# Designing a minibinder for a single-stranded DNA-binding protein

The binder covers a patch of β-sheet where valines and a glycine lie beside glutamine and glutamate side chains, along with nearby loops and part of the C-terminal tail. This surface belongs to a single-stranded DNA-binding protein from Bacilli.

Target sequence: MINNVVLVGRLTKDPDIRNTQQGTTIASFTLAVNRNFKDQNGKREADFINCVAWRKTAELIENHVSKGQQIGVVGRVQTRSYDNQQGQKVFVTEIVVNELQFLESKGNRNQNNNQSNTDFSDPFGGTSIDISDDDLPFV

Starting binder, a helical design of 70 residues: SKEKRRFLIEQFEELREQAKQEKGEKAERFAEAFERMKEKVKKAKPFELKKAIRLLLRMMMLFQNFLENQ

All structures and binding effects described here are computed, and none is measured. Each variant edits the binder and is compared with the reference, the best design up to that point.

## 1. Positions 57 and 60

In helix 3, Leu57 rests on target Gly72, Val73, Val74, Glu99 and Gln101, and Met60 on target Val6 and Val8. What happens with lysine in place of Leu57 and phenylalanine in place of Met60?

The pair is predicted to be strongly deleterious and is dropped. No reliable bound arrangement emerges. A buried charge, an oversized ring or both could be responsible.

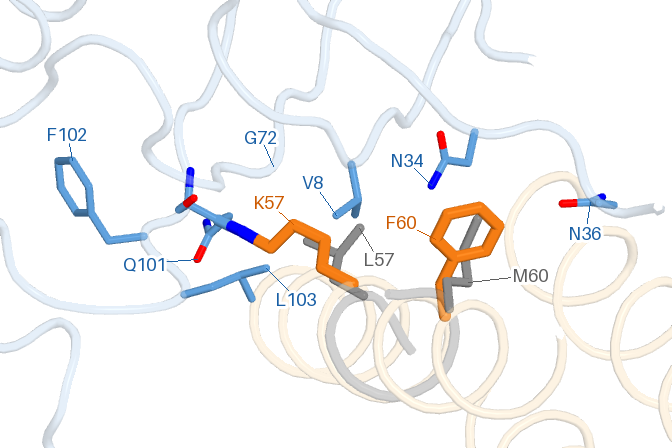
Lysine in place of Leu57 and phenylalanine in place of Met60, with old side chains gray, new ones orange and target residues, including Val8, Gly72 and Gln101, blue. Throughout, dashed lines are the polar contacts of just the one model drawn; some don't hold up in repeat predictions, and the text doesn't count them.

## 2. Positions 30 and 57

Phe30 in helix 2 touches target Pro137, while Leu57 lies on the target's sheet. How does a variant fare with leucine in place of Phe30 and asparagine in place of Leu57?

These edits are predicted to be severely damaging, so the reference stands. The binder cannot be placed with confidence. A polar amide probably suits the valine-rich patch poorly, though the edit at 30 may contribute.

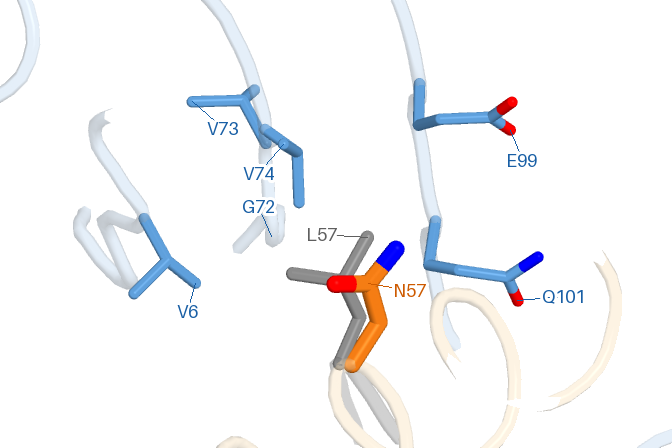
Asparagine in place of Leu57, laid onto the earlier pose near target Gly72, Val73 and Val74.

## 3. Position 68

Glu68, near the end of helix 3, only grazes target Asn34. What does aspartate in place of Glu68 do?

The edit is predicted to be beneficial and enters the reference. The binder shifts, and Asp68 forms a hydrogen bond with target Asn34. The shorter side chain seems to position the same charged group more suitably.

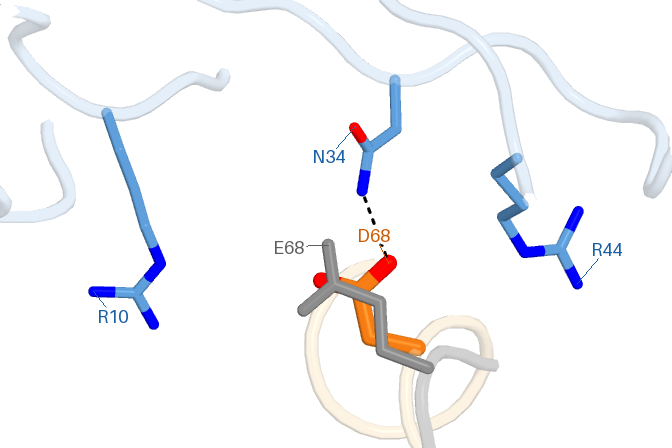
Aspartate in place of Glu68, with target Arg10, Asn34 and Arg44.

## 4. Positions 30 and 48

Phe30 now contacts target Ile129, and Glu48 in helix 3 meets target Phe138. What follows from leucine in place of Phe30 and glutamine in place of Glu48?

The combination is predicted to be deleterious and is discarded. Both positions keep their partners, but binder Leu57 loses target Glu99 and binder Leu62 loses target Phe120. These indirect losses may explain the result, which cannot be assigned to either edit.

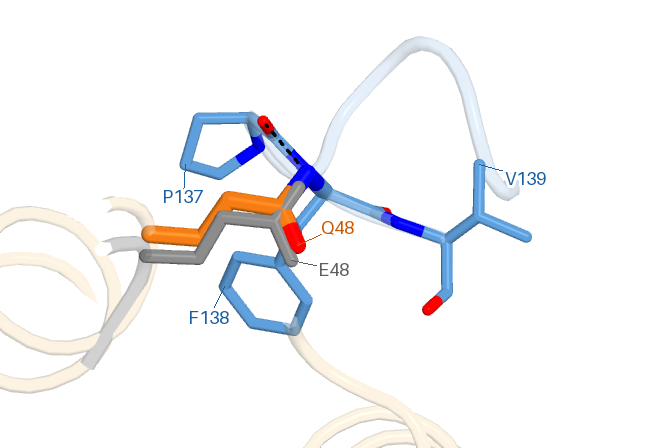
Glutamine in place of Glu48, with target Pro137, Phe138 and Val139.

## 5. Position 66

Phe66 in helix 3 has no lasting contact with the target. What is the effect of proline in place of Phe66?

Proline is predicted to be highly damaging and is not kept. The model finds no dependable pose. Proline lacks the backbone NH needed for helical hydrogen bonding, so it probably distorts the helix between interface residues.

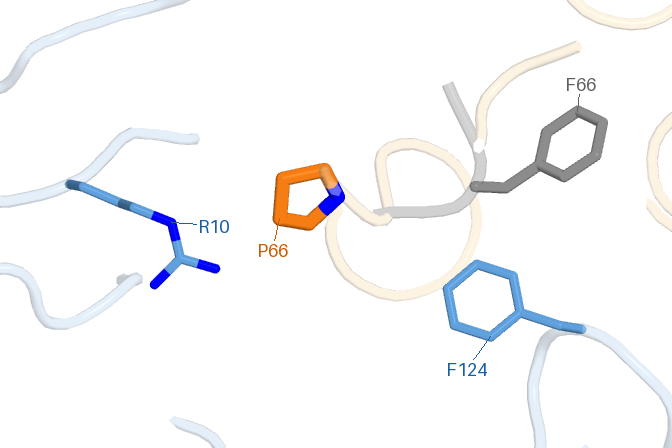
Proline in place of Phe66, laid onto the earlier pose with target Arg10 and Phe124.

## 6. Positions 40 and 67

Lys40 in helix 2 touches target Phe138, and the backbone of Leu67 in helix 3 hydrogen-bonds to target Arg44. What about tyrosine in place of Lys40 and glutamine in place of Leu67?

Together they are predicted to be deleterious, leaving the reference unchanged. In a shifted pose, Tyr40 meets target Pro137 and Phe138, binder Leu56 gains target Val6, and Gln67 only brushes target Arg44. The added contacts apparently fail to compensate for the rearrangement.

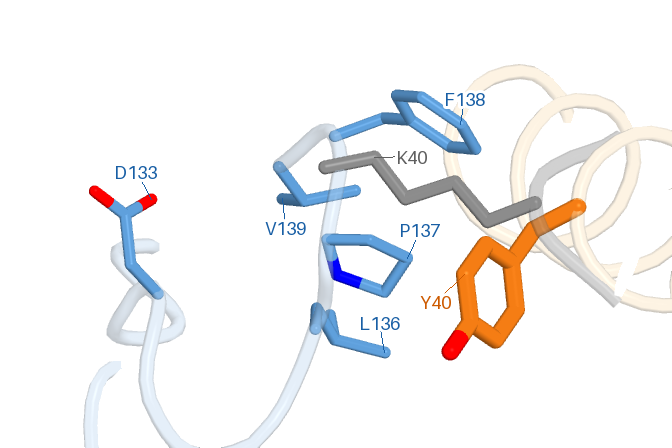
Tyrosine in place of Lys40, with target Leu136, Pro137 and Phe138.

## 7. Position 61

Met61 in helix 3 sits among target Val8, Gln70, Ile71, Gly72, Gln101, Phe102 and Leu103. How does isoleucine in place of Met61 compare?

Isoleucine is predicted to be advantageous and is carried forward. It gives up target Gln101 and Phe102 but keeps the rest, while binder Leu62 gains target Leu103. A compact, less flexible hydrophobic side chain may seat the helix better.

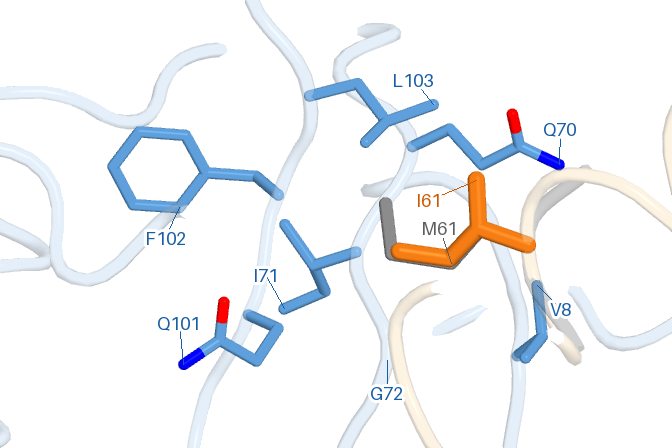
Isoleucine in place of Met61, with target Val8, Gln70, Ile71, Gly72 and Leu103.

## 8. Position 58

Arg58 in helix 3 lies against target Gln101. What comes of lysine in place of Arg58?

The edit is predicted to be neutral, and the reference keeps arginine. As the pose shifts, Lys58 retains target Gln101 and reaches target Ile131. Either long, positively charged side chain seems to serve.

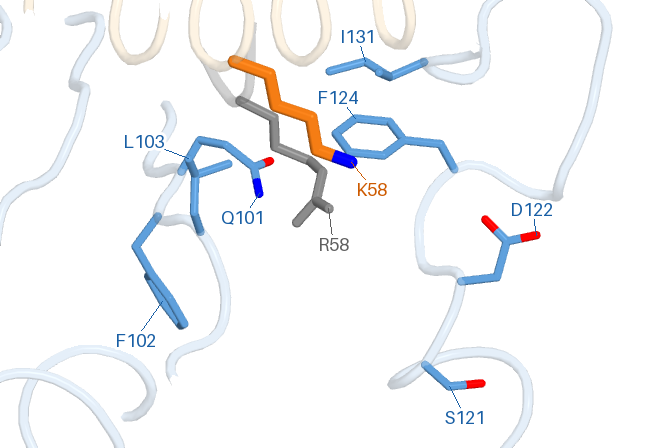
Lysine in place of Arg58, with target Gln101, Leu103 and Ile131.

## 9. Positions 58 and 62

Arg58 touches target Gln101, and Leu62, a helical turn away, touches target Leu103. What results from histidine in place of Arg58 and tyrosine in place of Leu62?

This pairing is predicted to be damaging and is set aside. His58 hydrogen-bonds to target Gln101, and Tyr62 keeps target Leu103. The binder moves, bringing its Met37 and Leu55 onto target Phe124 and taking Leu55 off target Leu136. The rings may fit less well, but the contacts give no clear explanation.

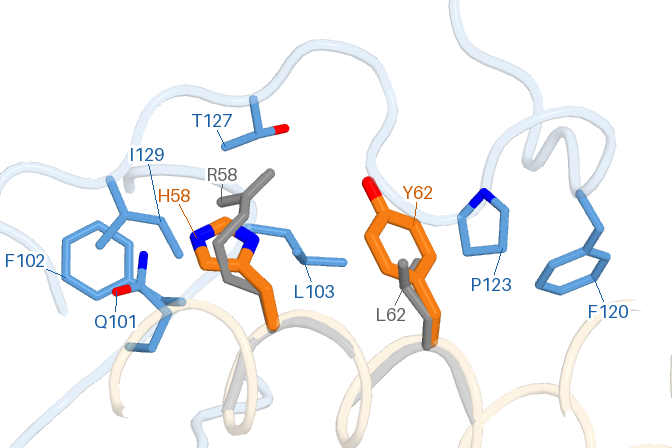
Histidine in place of Arg58 and tyrosine in place of Leu62, with the old binder laid onto the new pose near target Gln101 and Leu103.

## 10. Position 7

Phe7 in helix 1 covers target Asn4, Val6 and Val74. How does the design respond to methionine in place of Phe7?

Methionine is predicted to be tolerated, with no clear gain, so Phe7 stays. Met7 touches only target Val6, suggesting that the ring's wider coverage is dispensable.

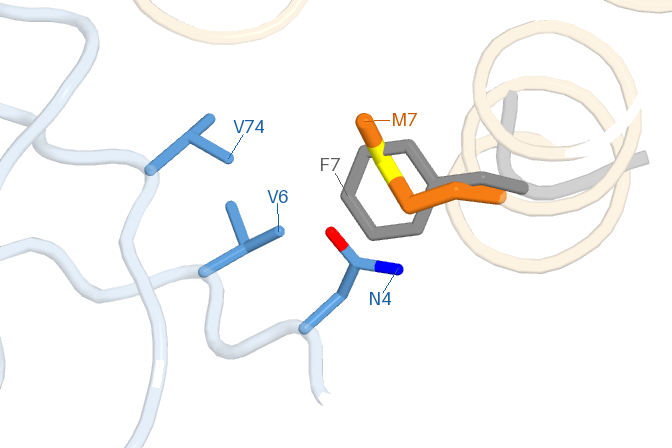
Methionine in place of Phe7, with target Asn4, Val6 and Val74.

## 11. Positions 40 and 54

Lys40 contacts target Leu136 and Phe138, and Arg54 in helix 3 contacts target Gln101. What happens with arginine in place of Lys40 and alanine in place of Arg54?

The pair is predicted to be beneficial, and both edits join the reference. Ala54 still meets target Gln101 in a shifted pose, Arg40 has no stable partner, and binder Leu55 loses target Leu136. Less bulk at 54 may help the helix settle, although neither edit is tested alone.

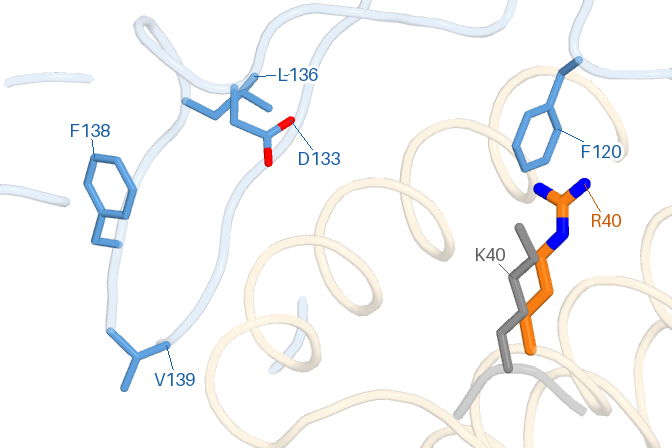
Arginine in place of Lys40, with target Asp133, Leu136 and Phe138.

## 12. Position 67

Leu67 hydrogen-bonds through its backbone to target Arg44. What does valine in place of Leu67 do?

This edit is predicted to be neutral and is not adopted. The pose shifts and Val67 only skims target Arg44, so that hydrogen bond appears to matter little.

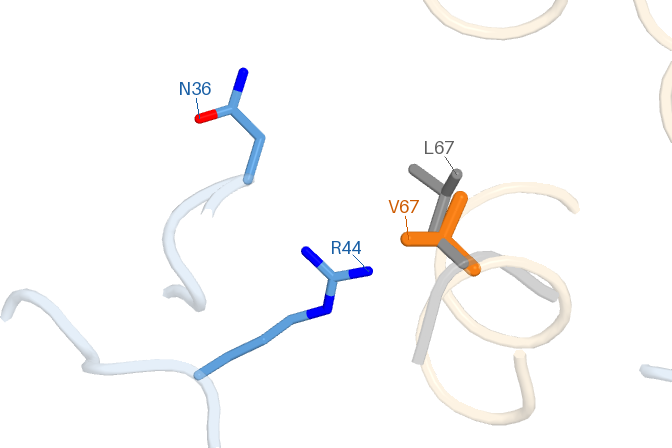
Valine in place of Leu67, with target Asn36 and Arg44.

## 13. Positions 48 and 57

Glu48 now lacks a steady partner, while Leu57 spans target Gly72, Val73, Val74, Glu99, Leu100 and Gln101. What follows from leucine in place of Glu48 and isoleucine in place of Leu57?

The edits are predicted to be strongly deleterious, and neither is kept. The binder shifts, Leu48 finds target Phe124, and Ile57 misses target Val73 and Leu100. A poorer fit against the strands is plausibly part of the cost.

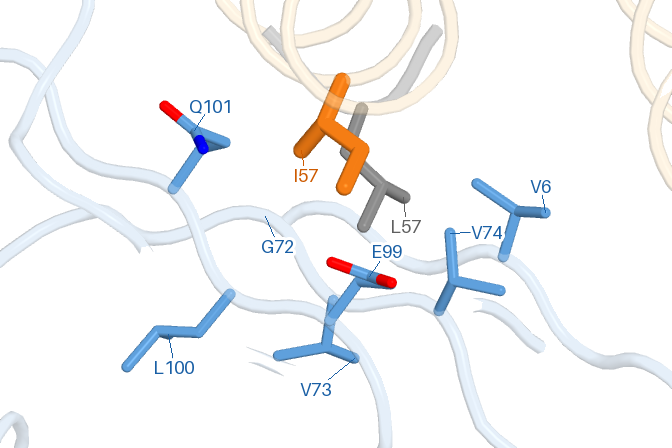
Isoleucine in place of Leu57, with target Gly72, Val73, Val74 and Leu100.

## 14. Positions 36 and 67

Arg36 in helix 2 touches target Ser121 and hydrogen-bonds to its backbone, while the Leu67 backbone bonds to target Arg44. How do phenylalanine in place of Arg36 and tyrosine in place of Leu67 fare?

They are predicted to be damaging, so the reference holds. Phe36 makes no lasting contact. In the shifted pose, Tyr67 lies against target Asn36 and Arg44 and bonds to the backbone of the former, while binder Met59 and Leu62 gain target Phe120. Losing the bond to target Ser121 may outweigh these gains.

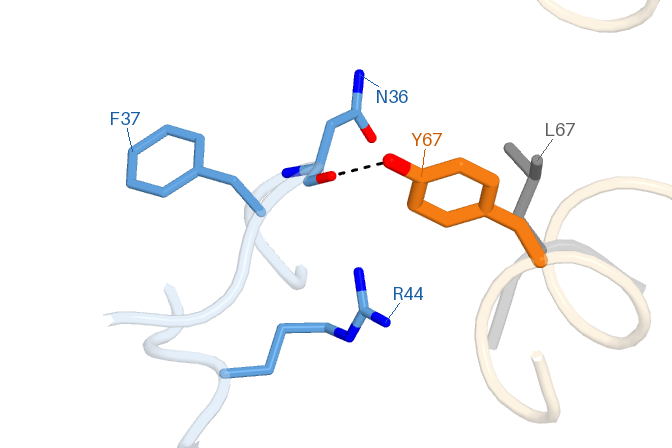
Tyrosine in place of Leu67, with target Asn36, Phe37 and Arg44.

## 15. Position 57

Leu57 bridges the target strands at Gly72 to Val74 and Glu99 to Gln101. What is the effect of isoleucine in place of Leu57 alone?

By itself the edit is predicted to be deleterious, and leucine stays. Target Val73 and Leu100 again drop out of contact, probably because branching nearer the backbone fits this site less well. The larger penalty in variant 13 suggests that Leu48 adds harm there.

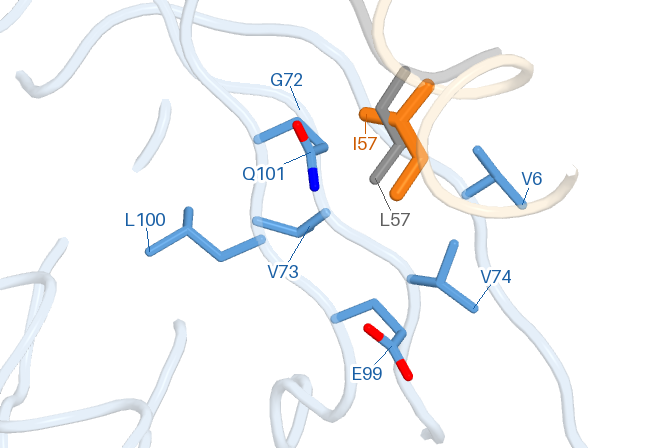
Isoleucine in place of Leu57, with target Val73, Glu99, Leu100 and Gln101.

## 16. Positions 53 and 54

Ile53 in helix 3 leans on target Glu99, and Ala54 on target Gln101. What about arginine in place of Ile53 and arginine in place of Ala54?

The arginines are predicted to be severely damaging and are discarded. Arg53 touches target Val74 and forms a salt bridge with target Glu99, while Arg54 keeps target Gln101. Yet the binder shifts and its Phe7 loses target Val74. The long, charged side chains may crowd the interface.

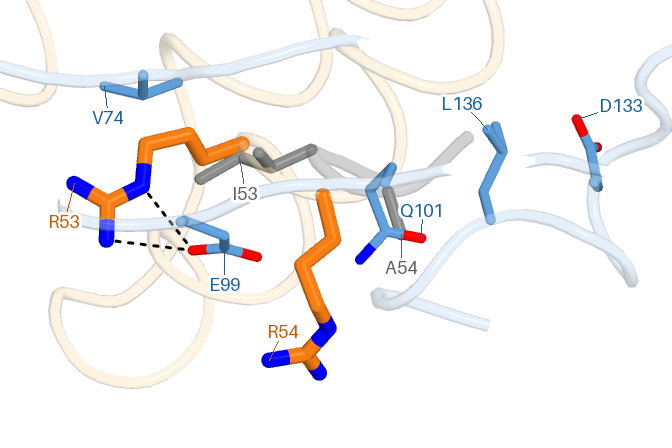
Arginine in place of both Ile53 and Ala54, with target Val74, Glu99 and Gln101.

## 17. Positions 29 and 61

Arg29 in helix 2 has no consistent target contact, while Ile61 nestles among target Val8, Gln70, Ile71, Gly72 and Leu103. What results from glutamate in place of Arg29 and alanine in place of Ile61?

The combination is predicted to be highly deleterious and is dropped. Ala61 retains only target Leu103. As the binder moves, its Gln18 hydrogen-bonds to target Asn36, but its Ala54, Leu57 and Leu62 lose target Gln101, Glu99 and Leu103, respectively. An underfilled site at 61 is the likely cause, though the charge reversal may contribute.

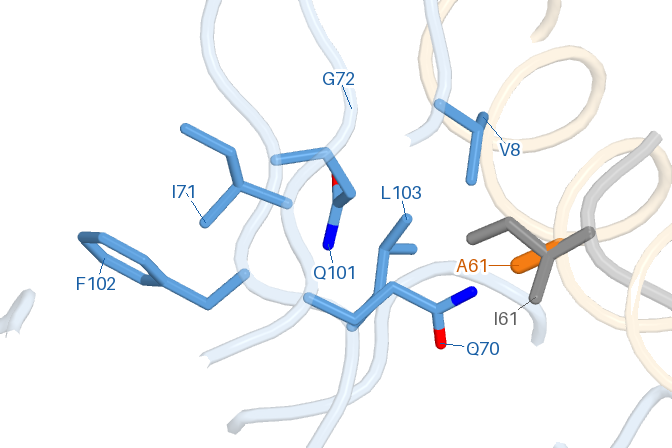
Alanine in place of Ile61, with target Val8, Ile71, Gly72 and Leu103.

## 18. Positions 58 and 60

Arg58 now touches target Gln101, Leu103 and Ile131, and Met60 covers target Val6 and Val8. What happens with lysine in place of Arg58 and alanine in place of Met60?

The pair is predicted to be advantageous, and this variant becomes the reference. The pose shifts, Lys58 meets target Gln101, Leu103 and Ile129, Ala60 just grazes target Val8, and binder Ile61 gains target Phe102. Since lysine alone is predicted to be neutral in variant 8, reduced bulk at 60 may be what helps, but that comparison uses an earlier reference.

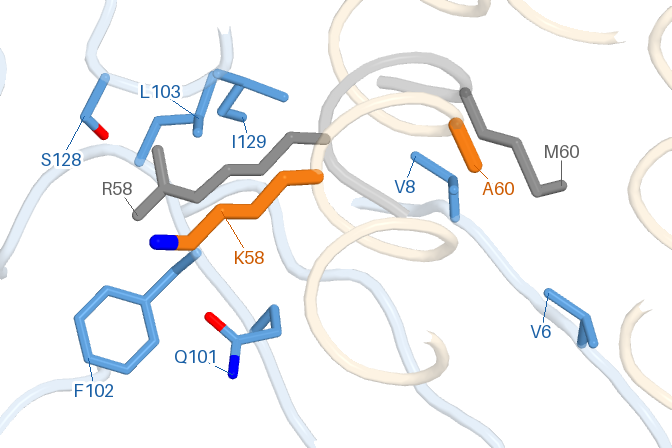
Lysine in place of Arg58 and alanine in place of Met60, with target Val6, Val8, Gln101, Leu103 and Ile129.

## The best design

Variant 18 is the best overall: SKEKRRFLIEQFEELREQAKQEKGEKAERFAEAFERMKERVKKAKPFELKKAIALLLKMAILFQNFLDNQ

It differs from the start by carrying Arg40, Ala54, Lys58, Ala60, Ile61 and Asp68. Together these edits are predicted to be strongly beneficial, and the interface is modelled with confidence.

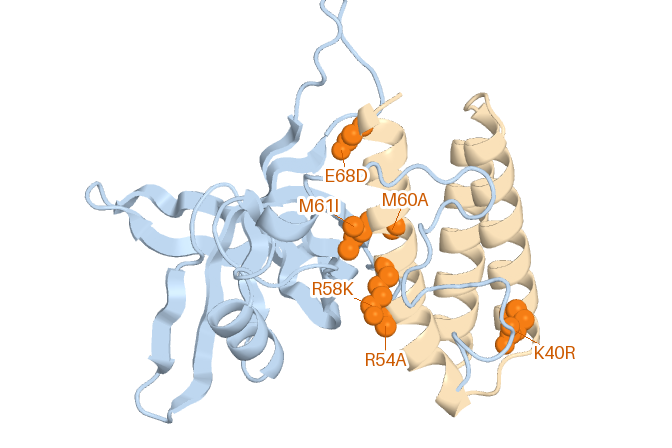
The final complex, with the target pale blue, the binder pale orange and the side chains that differ from the start as orange spheres.

## What this target wants from a binder

The predictions favor a helix that lays well-fitted hydrophobic side chains across the target's strands. Binder position 57 does best with leucine, which reaches target Gly72 to Val74 and Glu99 to Gln101; even isoleucine falls short. At binder position 61, facing target Val8, Ile71 and Leu103, isoleucine is preferred to methionine.

Around these anchors, the favored binder has alanine at 54 and 60, although each arrives with a second edit, and retains hydrophobic Ile53 and Leu62. Position 58 accepts lysine or arginine, 7 accepts phenylalanine or methionine, and 67 accepts leucine or valine. At the polar edge, a short acidic residue at 68 suits target Asn34, and binder Asn65 hydrogen-bonds to target Gln70.

The predictions disfavor proline at 66 within the binding helix. They also disfavor, on evidence from paired edits, a polar or charged residue at 57, alanine at 61, arginines at 53 and 54, and rings at 58 and 62. Contacts with the target's tail vary from pose to pose, and gaining one is a poor guide to predicted binding. The favored designs preserve the close fit of positions 57 and 61 against the sheet.